The target is a Type II toxin-antitoxin system HicA family toxin.

Target sequence: MGALSNVSIAQFRAVLTMLGLRCVRTKGGHEAWQEEGMFRPVIFQTHVDPVPEFIIRSNIRTLGITREEFIRLLNS

Starting nanobody, numbered sequentially along its chain: EVQLVESGGGLVQPGRSLTLSCAASGFSVEYQRGGWYRQAPGKQRELVAAININGTDYADSVKGRFTISRDNAKNSIYLQMNSLRPEDTALYYCAAVDFSRYERYWGQGTQVTVSS

Backbone model:
């Protein structure tokens, strides 16, 4: 599996924080994270750890960054 | 040193068009998150248009009238504003996130006034 198949919730939150996002809503076992320059939030379930790879891929698209940049942040 | 410099604002009649420009220096706008924001007197600043590697998006109030674009050769971000209305009157700011430094940079703003 690739570098995206074992991303913990803690690692994901850390990357979101580095990109300037903050948690703006917690409801129904989900967190929504956003920053001023986004029209749509990043959303993920808080009880599924690690975060499923397809959720990571979808949210990379929402973040507007490359897979390579996400992996770089993950490893920093 | 990073700078964003907006230009192209002015006073125009309703129904007319303006193009705002945002020239960046100190980093490349290619592959970065960019956006245009506006703040009218007595209101909170709002995101109007956004651009990233995956495309563009807009506030509902401007959809179909405004277009954000990027020119990597000129290291600039643009906002084409068509069919302007009095409620579009605001101070317009360009912003960009430089992912190499993980910082958001702001311009000083350019005034757009739409009035008869």
């Amino acid at each position: 599996m690739g570098a995206l198949s074992n991303v913990s919730i803690a690692q994901f939150r850390a990357v979101l924080t580095m990109l300037g996002l903050r948690c703006v809503r917690t409801k129904g076992g989900h967190e929504a994270w956003q920053e001023e320059g986004m029209f749509r939030p990043v959303i993920f379930q808080t009880h599924v750890d690690p975060v499923p790879e397809f959720i990571i891929r979808s949210n990379i698209r929402t973040l507007g960054i490359t897979r390579e940049e996400f992996i770089r942040l993950l490893n920093s | 040193e990073v700078q964003l410099v907006e230009s192209g604002g002015g006073l125009v009649q309703p129904g007319r068009s303006l193009t705002l420009s945002c020239a960046a220096s100190g980093f490349s706008v290619e592959y970065q998150r960019g956006g245009w924001y506006r703040q009218a007197p007595g209101k909170q600043r709002e995101l109007v248009a956004a651009i990233n590697i995956n495309g563009t998006d807009y506030a509902d109030s401007v959809k179909g009238r405004f277009t954000i674009s990027r020119d990597n050769a000129k290291n600039s971000i643009y906002l084409q504003m068509n069919s302007l209305r009095p409620e579009d009157t605001a101070l317009y700011y360009c912003a960009a996130v430089d992912f190499s430094r993980y910082e958001r940079y702001w311009g000083q703003g350019t005034q757009v006034t739409v009035s008869s």

All structures and binding outcomes below are computed by a model, and none has been measured.

## Variant 1: N54D

N54D, in CDR2, makes the nanobody less likely to bind, by the model. N54 hydrogen-bonds to the backbone of target R61, whereas D54 only rests against that residue, perhaps because aspartate lacks the amide's hydrogen-bond donor. Binder D57 also loses its salt bridge to target R40. The starting design is retained.

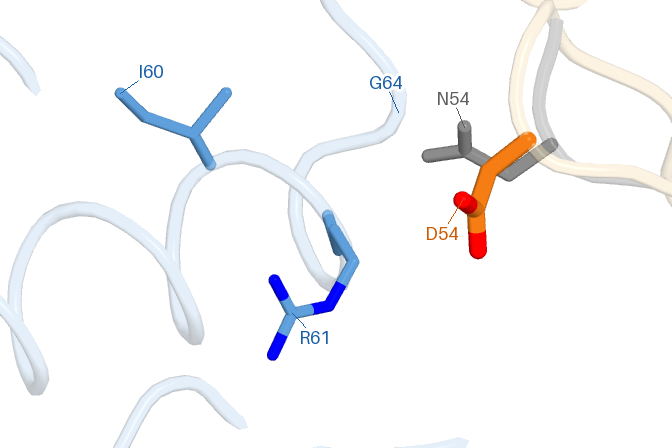
N54D near target I60, R61 and G64, with the old side chain gray, the new one orange and target residues blue. Each close-up shows one of several predicted models, with close polar atoms joined by dashes; some don't hold up in repeat predictions, and the text doesn't count them.

## Variant 2: R33K and Y58T

Combining R33K in CDR1 with Y58T in CDR2 leaves predicted binding about the same, and neither is kept. Lysine preserves arginine's salt bridge to target E35 and hydrogen bond to the target L63 backbone, while either residue at 58 only grazes target F39. Binder Y37 loses a hydrogen bond to target G37, and binder F99 its contact with target L19, at no evident net cost.

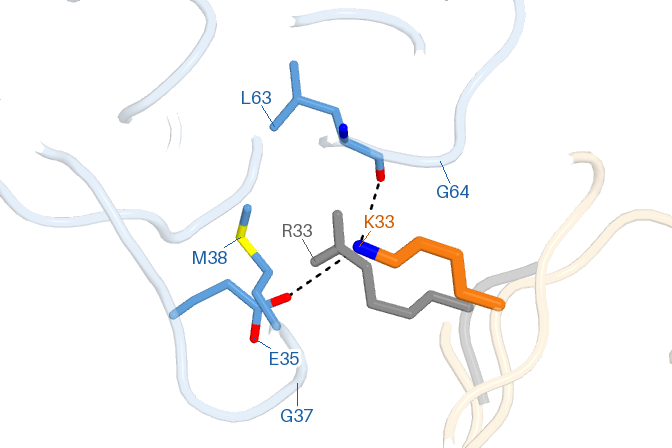
R33K with target E35, M38 and L63.

## Variant 3: N54Y

With N54Y, the model finds the nanobody more likely to bind. Tyrosine gives up the hydrogen bond to target R61, but lies against target R61, G64 and I65 and hydrogen-bonds to the I65 backbone. The ring's broader coverage plausibly outweighs binder I53's lost contacts with target G64 and I65. This becomes the best design so far.

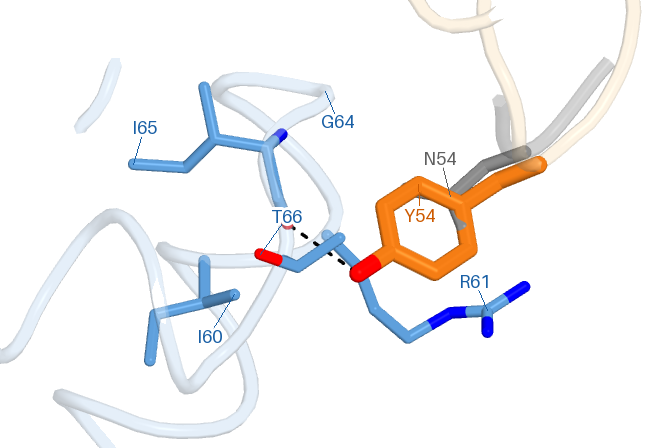
N54Y beside target R61, G64 and I65.

## Variant 4: I53F and Y54E

The CDR2 pair I53F and Y54E makes binding much less likely in the model and is dropped. F53 adds contact with target I65 and a backbone-to-backbone hydrogen bond with target G64, and E54 forms a salt bridge with target R61. These gains may not replace the tyrosine's packing and hydrogen bond, though the bulkier F53 could carry its own cost.

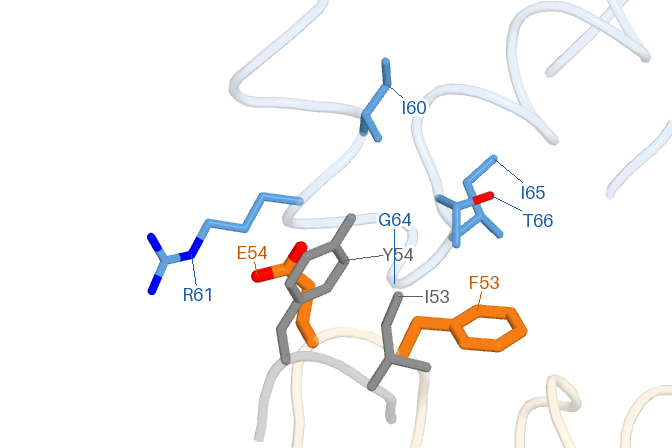
I53F and Y54E with target R61, G64, I65 and T66.

## Variant 5: D57F

D57F, in CDR2, lowers the predicted likelihood of binding, so aspartate stays. Both side chains lie against target F39, and the contacts do not explain the decline.

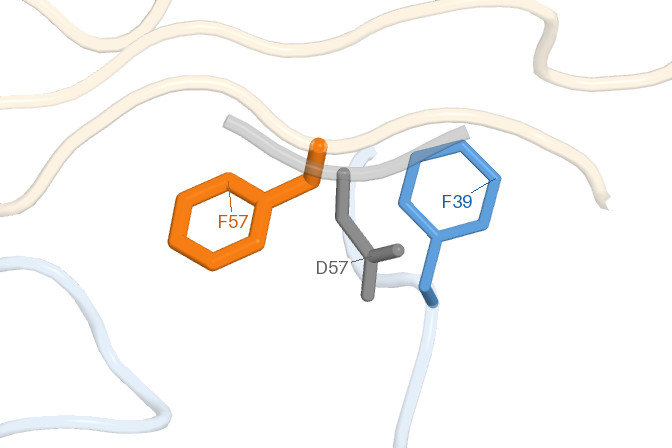
D57F next to target F39.

## Variant 6: F99L

The CDR3 variant F99L is about as likely to bind as the best design so far, by the model, and is not adopted. Leucine keeps contact with target I65 but no longer reaches target L19, while binder I53 regains contact with I65. A smaller hydrophobic residue appears adequate here.

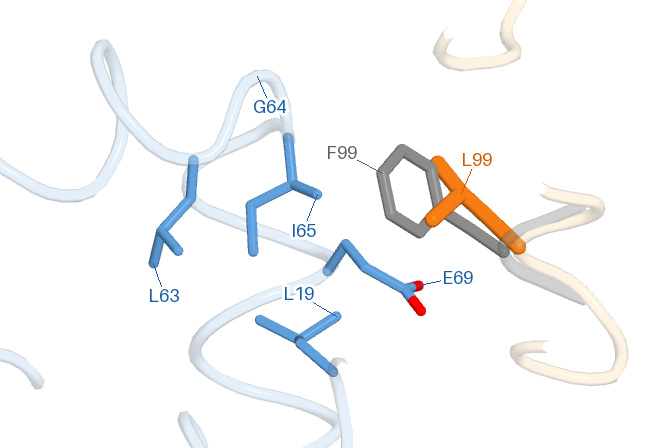
F99L with target L19 and I65.

## Variant 7: Y54E

Y54E alone leaves the nanobody less likely to bind in the model. Glutamate touches only target R61, losing the packing against target G64 and I65 and the backbone hydrogen bond. Binder I53 recovers contact with both residues, apparently without making up for the ring. Y54 is retained.

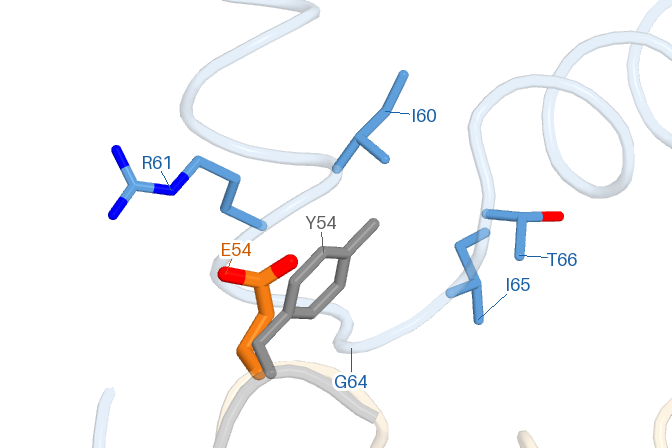
Y54E near target R61, G64 and I65.

## Variant 8: A50M and D57W

A50M with D57W, both in CDR2, sharply reduces the predicted chance of binding and is discarded. A50 and D57 both sit against target F39, but the model cannot place the variant reliably, so its contacts are unknown. Two larger side chains may crowd F39.

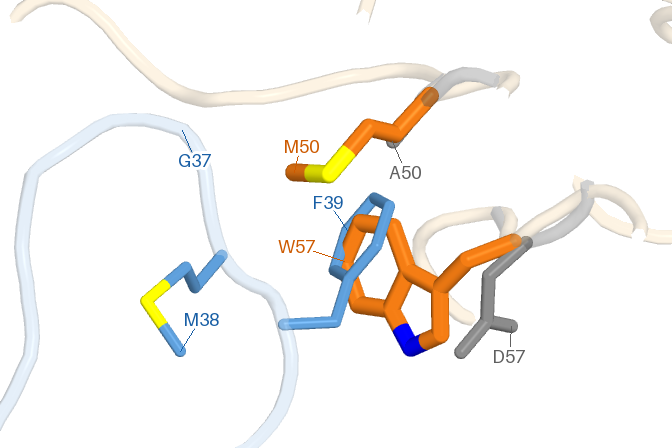
A50M and D57W, laid onto the earlier design's pose, with target G37, M38 and F39.

## Variant 9: R33Y and Y54D

The model rates the variant carrying R33Y and Y54D far less likely to bind, and it is set aside. No dependable bound structure emerges. The mutations remove both the positive charge that pairs with target E35 and the ring that covers target R61, G64 and I65, and either loss could contribute.

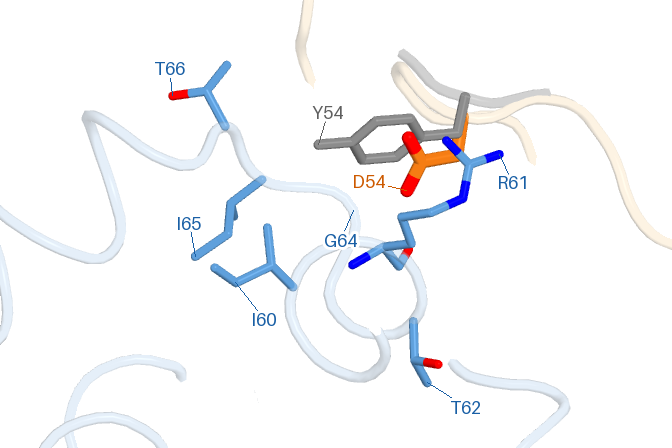
Y54D, overlaid on the earlier design's pose, with target R61, G64 and I65.

## Variant 10: Y102H

Y102H, in CDR3, leaves the computed likelihood of binding essentially unchanged and is not carried forward. Histidine rests against target L73 as tyrosine does, so the smaller ring seems to serve equally well.

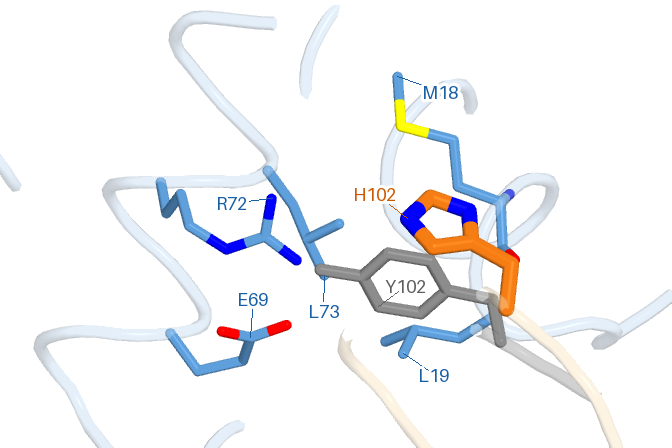
Y102H with target E69, R72 and L73.

## Variant 11: Y102G

Y102G also makes little difference to predicted binding, and tyrosine remains. Glycine loses the contact with target L73 and only brushes target M18. That the whole side chain can go suggests it contributes little overall.

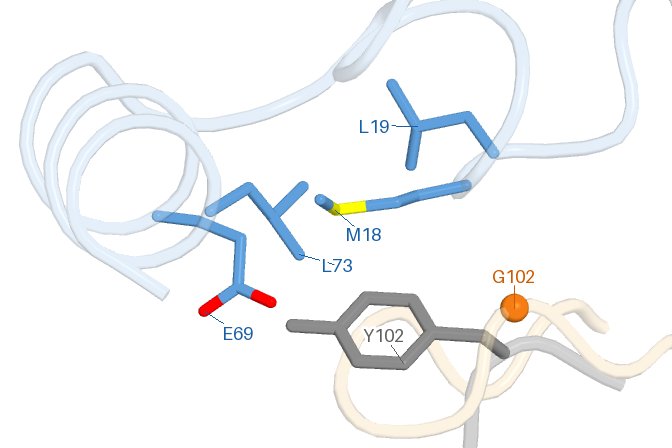
Y102G near target M18 and L73.

## Variant 12: N52P and Y102L

Pairing N52P in CDR2 with Y102L makes the nanobody much less likely to bind, by the model, and neither is kept. P52 still meets target G64, and L102 touches target M18 instead of L73. Binder Y54, however, leaves target R61 and G64 for T66. Proline's constrained backbone may reshape CDR2, although its effect is not isolated.

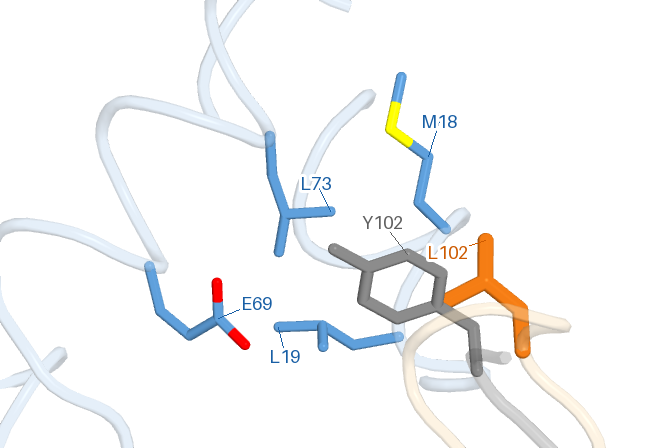
Y102L with target M18, L19 and L73.

## Variant 13: N52T

N52T makes binding far more likely in the model. Threonine contacts target G64 just as asparagine does, and the gains appear elsewhere: binder Y31 reaches target T66, and binder F99 reaches G64. The β-branched side chain may help settle the surrounding loops against this part of the target. T52 joins Y54 in the best design so far.

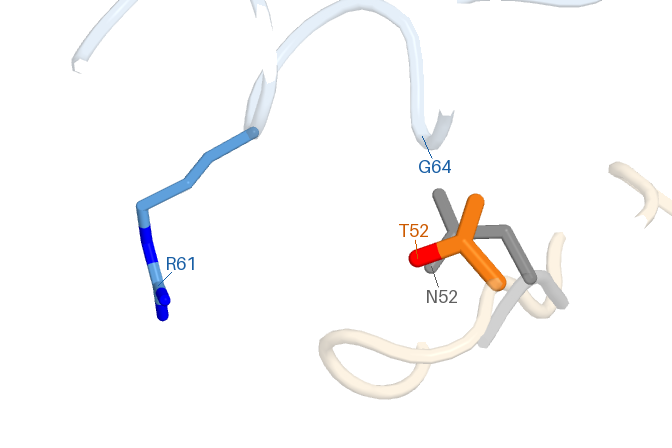
N52T beside target R61 and G64.

## Variant 14: Y31F and I53L

With Y31F in CDR1 and I53L, the nanobody is predicted to be less likely to bind, and both are dropped. Y31 and I53 each lie against target T66, whereas their replacements only skim the target's G64–T66 loop. Binder F99 also loses G64. The fit may depend on the tyrosine hydroxyl, the branching of isoleucine, or both.

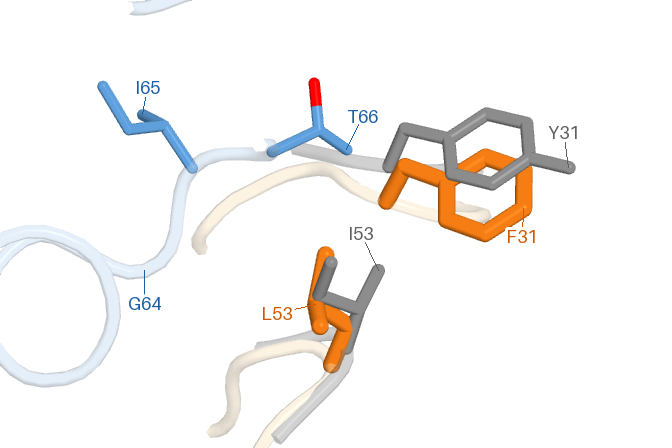
Y31F and I53L with target G64, I65 and T66.

## Variant 15: Y102A and R104K

Together, Y102A and R104K in CDR3 raise the modelled likelihood of binding. Alanine keeps the contact that tyrosine now makes with target M18 but loses target L73, and lysine preserves the salt bridge to target E35. These contacts do not account for the gain, and neither mutation can be credited alone. Both enter the best design so far.

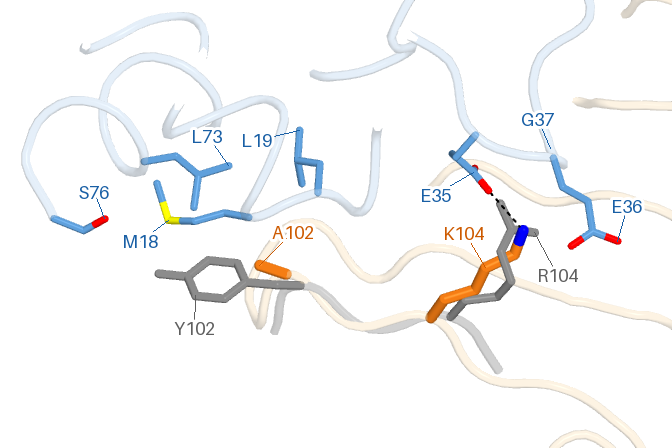
Y102A and R104K with target M18, E35 and L73.

## Variant 16: R33H and A102I

R33H with A102I is much less likely to bind, by the model, and is rejected. R33 pairs with target E35, touches target M38 and hydrogen-bonds to the target L63 backbone; the shorter, mostly neutral histidine bonds only to the target G37 backbone. I102 adds contact with target L73, but binder Y31 loses target T66 and binder S100 loses its hydrogen bond to target R72. The missing salt bridge is a plausible cause, though it is not tested separately.

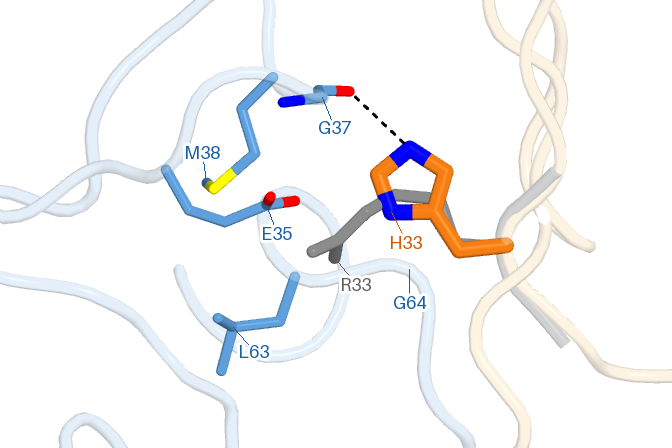
R33H with target E35, G37, M38 and L63.

## Variant 17: Y54H and D57L

Y54H plus D57L greatly lowers the predicted chance of binding and is not kept. The model finds no reliable arrangement for the complex. Histidine may fail to reproduce tyrosine's reach across target I60, R61, G64 and I65, and leucine may suit the site beside target F39 less well than aspartate.

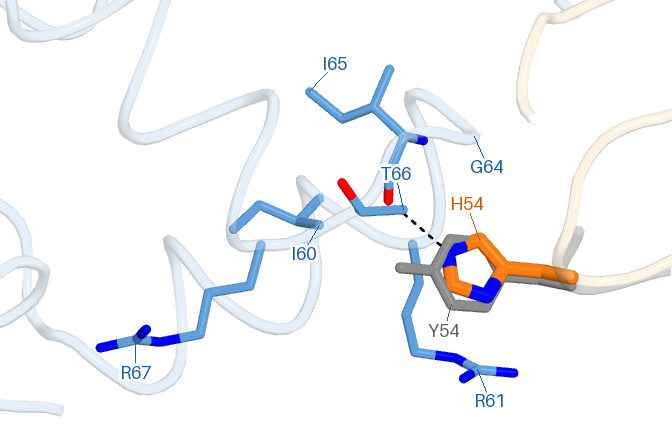
Y54H near target I60, R61, G64 and I65.

## Variant 18: Y58F

After Y58F, the model finds binding about as likely as before, and tyrosine stays. Either ring makes only glancing contact with target F39, consistent with a peripheral position where the hydroxyl matters little.

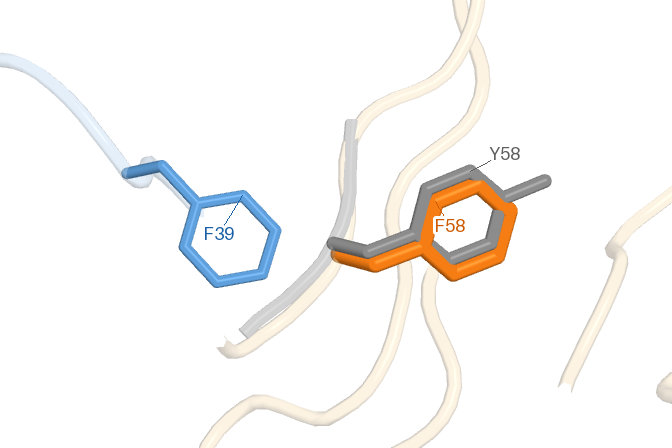
Y58F beside target F39.

## Variant 19: D57E

D57E has no clear effect on the predicted likelihood of binding and is not adopted. The longer glutamate keeps contact with target F39 and adds a salt bridge to target R40. The cost of desolvating and ordering the two side chains may offset their attraction.

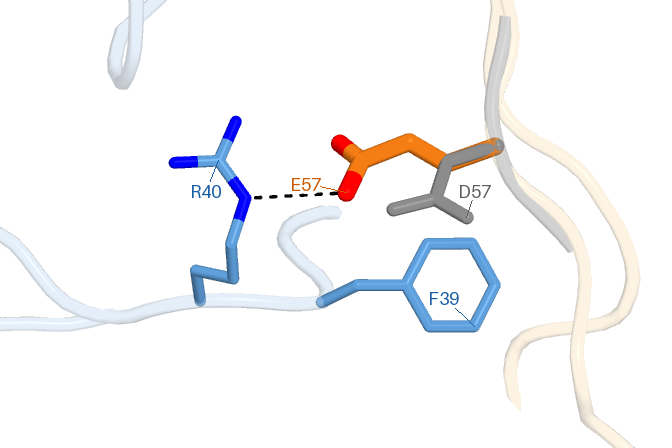
D57E with target F39 and R40.

## The final design

The best design overall is variant 15, which carries N52T, N54Y, Y102A and R104K. By the model, it is far more likely to bind than the starting nanobody, and its interface is predicted with confidence.

Final sequence: EVQLVESGGGLVQPGRSLTLSCAASGFSVEYQRGGWYRQAPGKQRELVAAITIYGTDYADSVKGRFTISRDNAKNSIYLQMNSLRPEDTALYYCAAVDFSRAEKYWGQGTQVTVSS

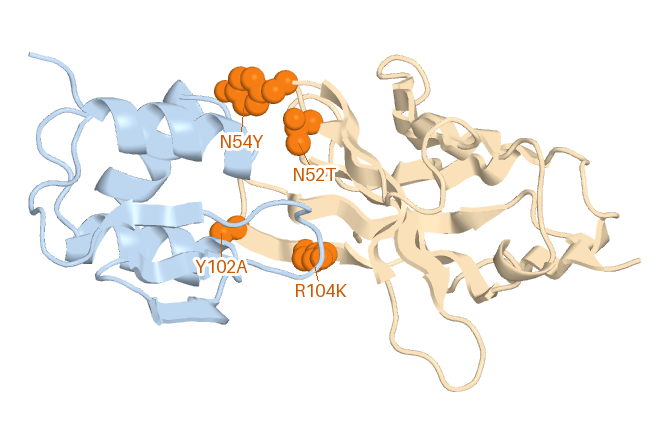
The final complex, with the target pale blue, the binder pale orange and side chains that differ from the start as orange spheres.

## What the predictions favor

The predictions favor a close fit around the target's G64–T66 loop and the helix before it. The clearest preferences are threonine at binder position 52 and tyrosine at 54, which combines broad packing with a hydrogen bond to the target backbone. Binder Y31, I53 and F99 complete this patch, with leucine tolerated at 99.

The acidic target residues E35 and E36 are met by positive side chains at binder positions 33, 104 and 45, and either arginine or lysine makes the salt bridge at the first two. Framework Y37, L47 and W106, none of them varied, cover the target's E36–F39 loop. Beside target F39, the favored design has alanines at 50 and 59 and an acidic residue at 57. Binder positions 58 and 102 are more permissive, and a small residue suffices at 102.

The predictions argue against an acidic residue at 54 and phenylalanine at 57. From paired mutations only, they also caution against other large hydrophobic residues at 50 and 57, proline at 52, histidine at 54, an aromatic ring in place of the charge at 33, and Y31F together with I53L.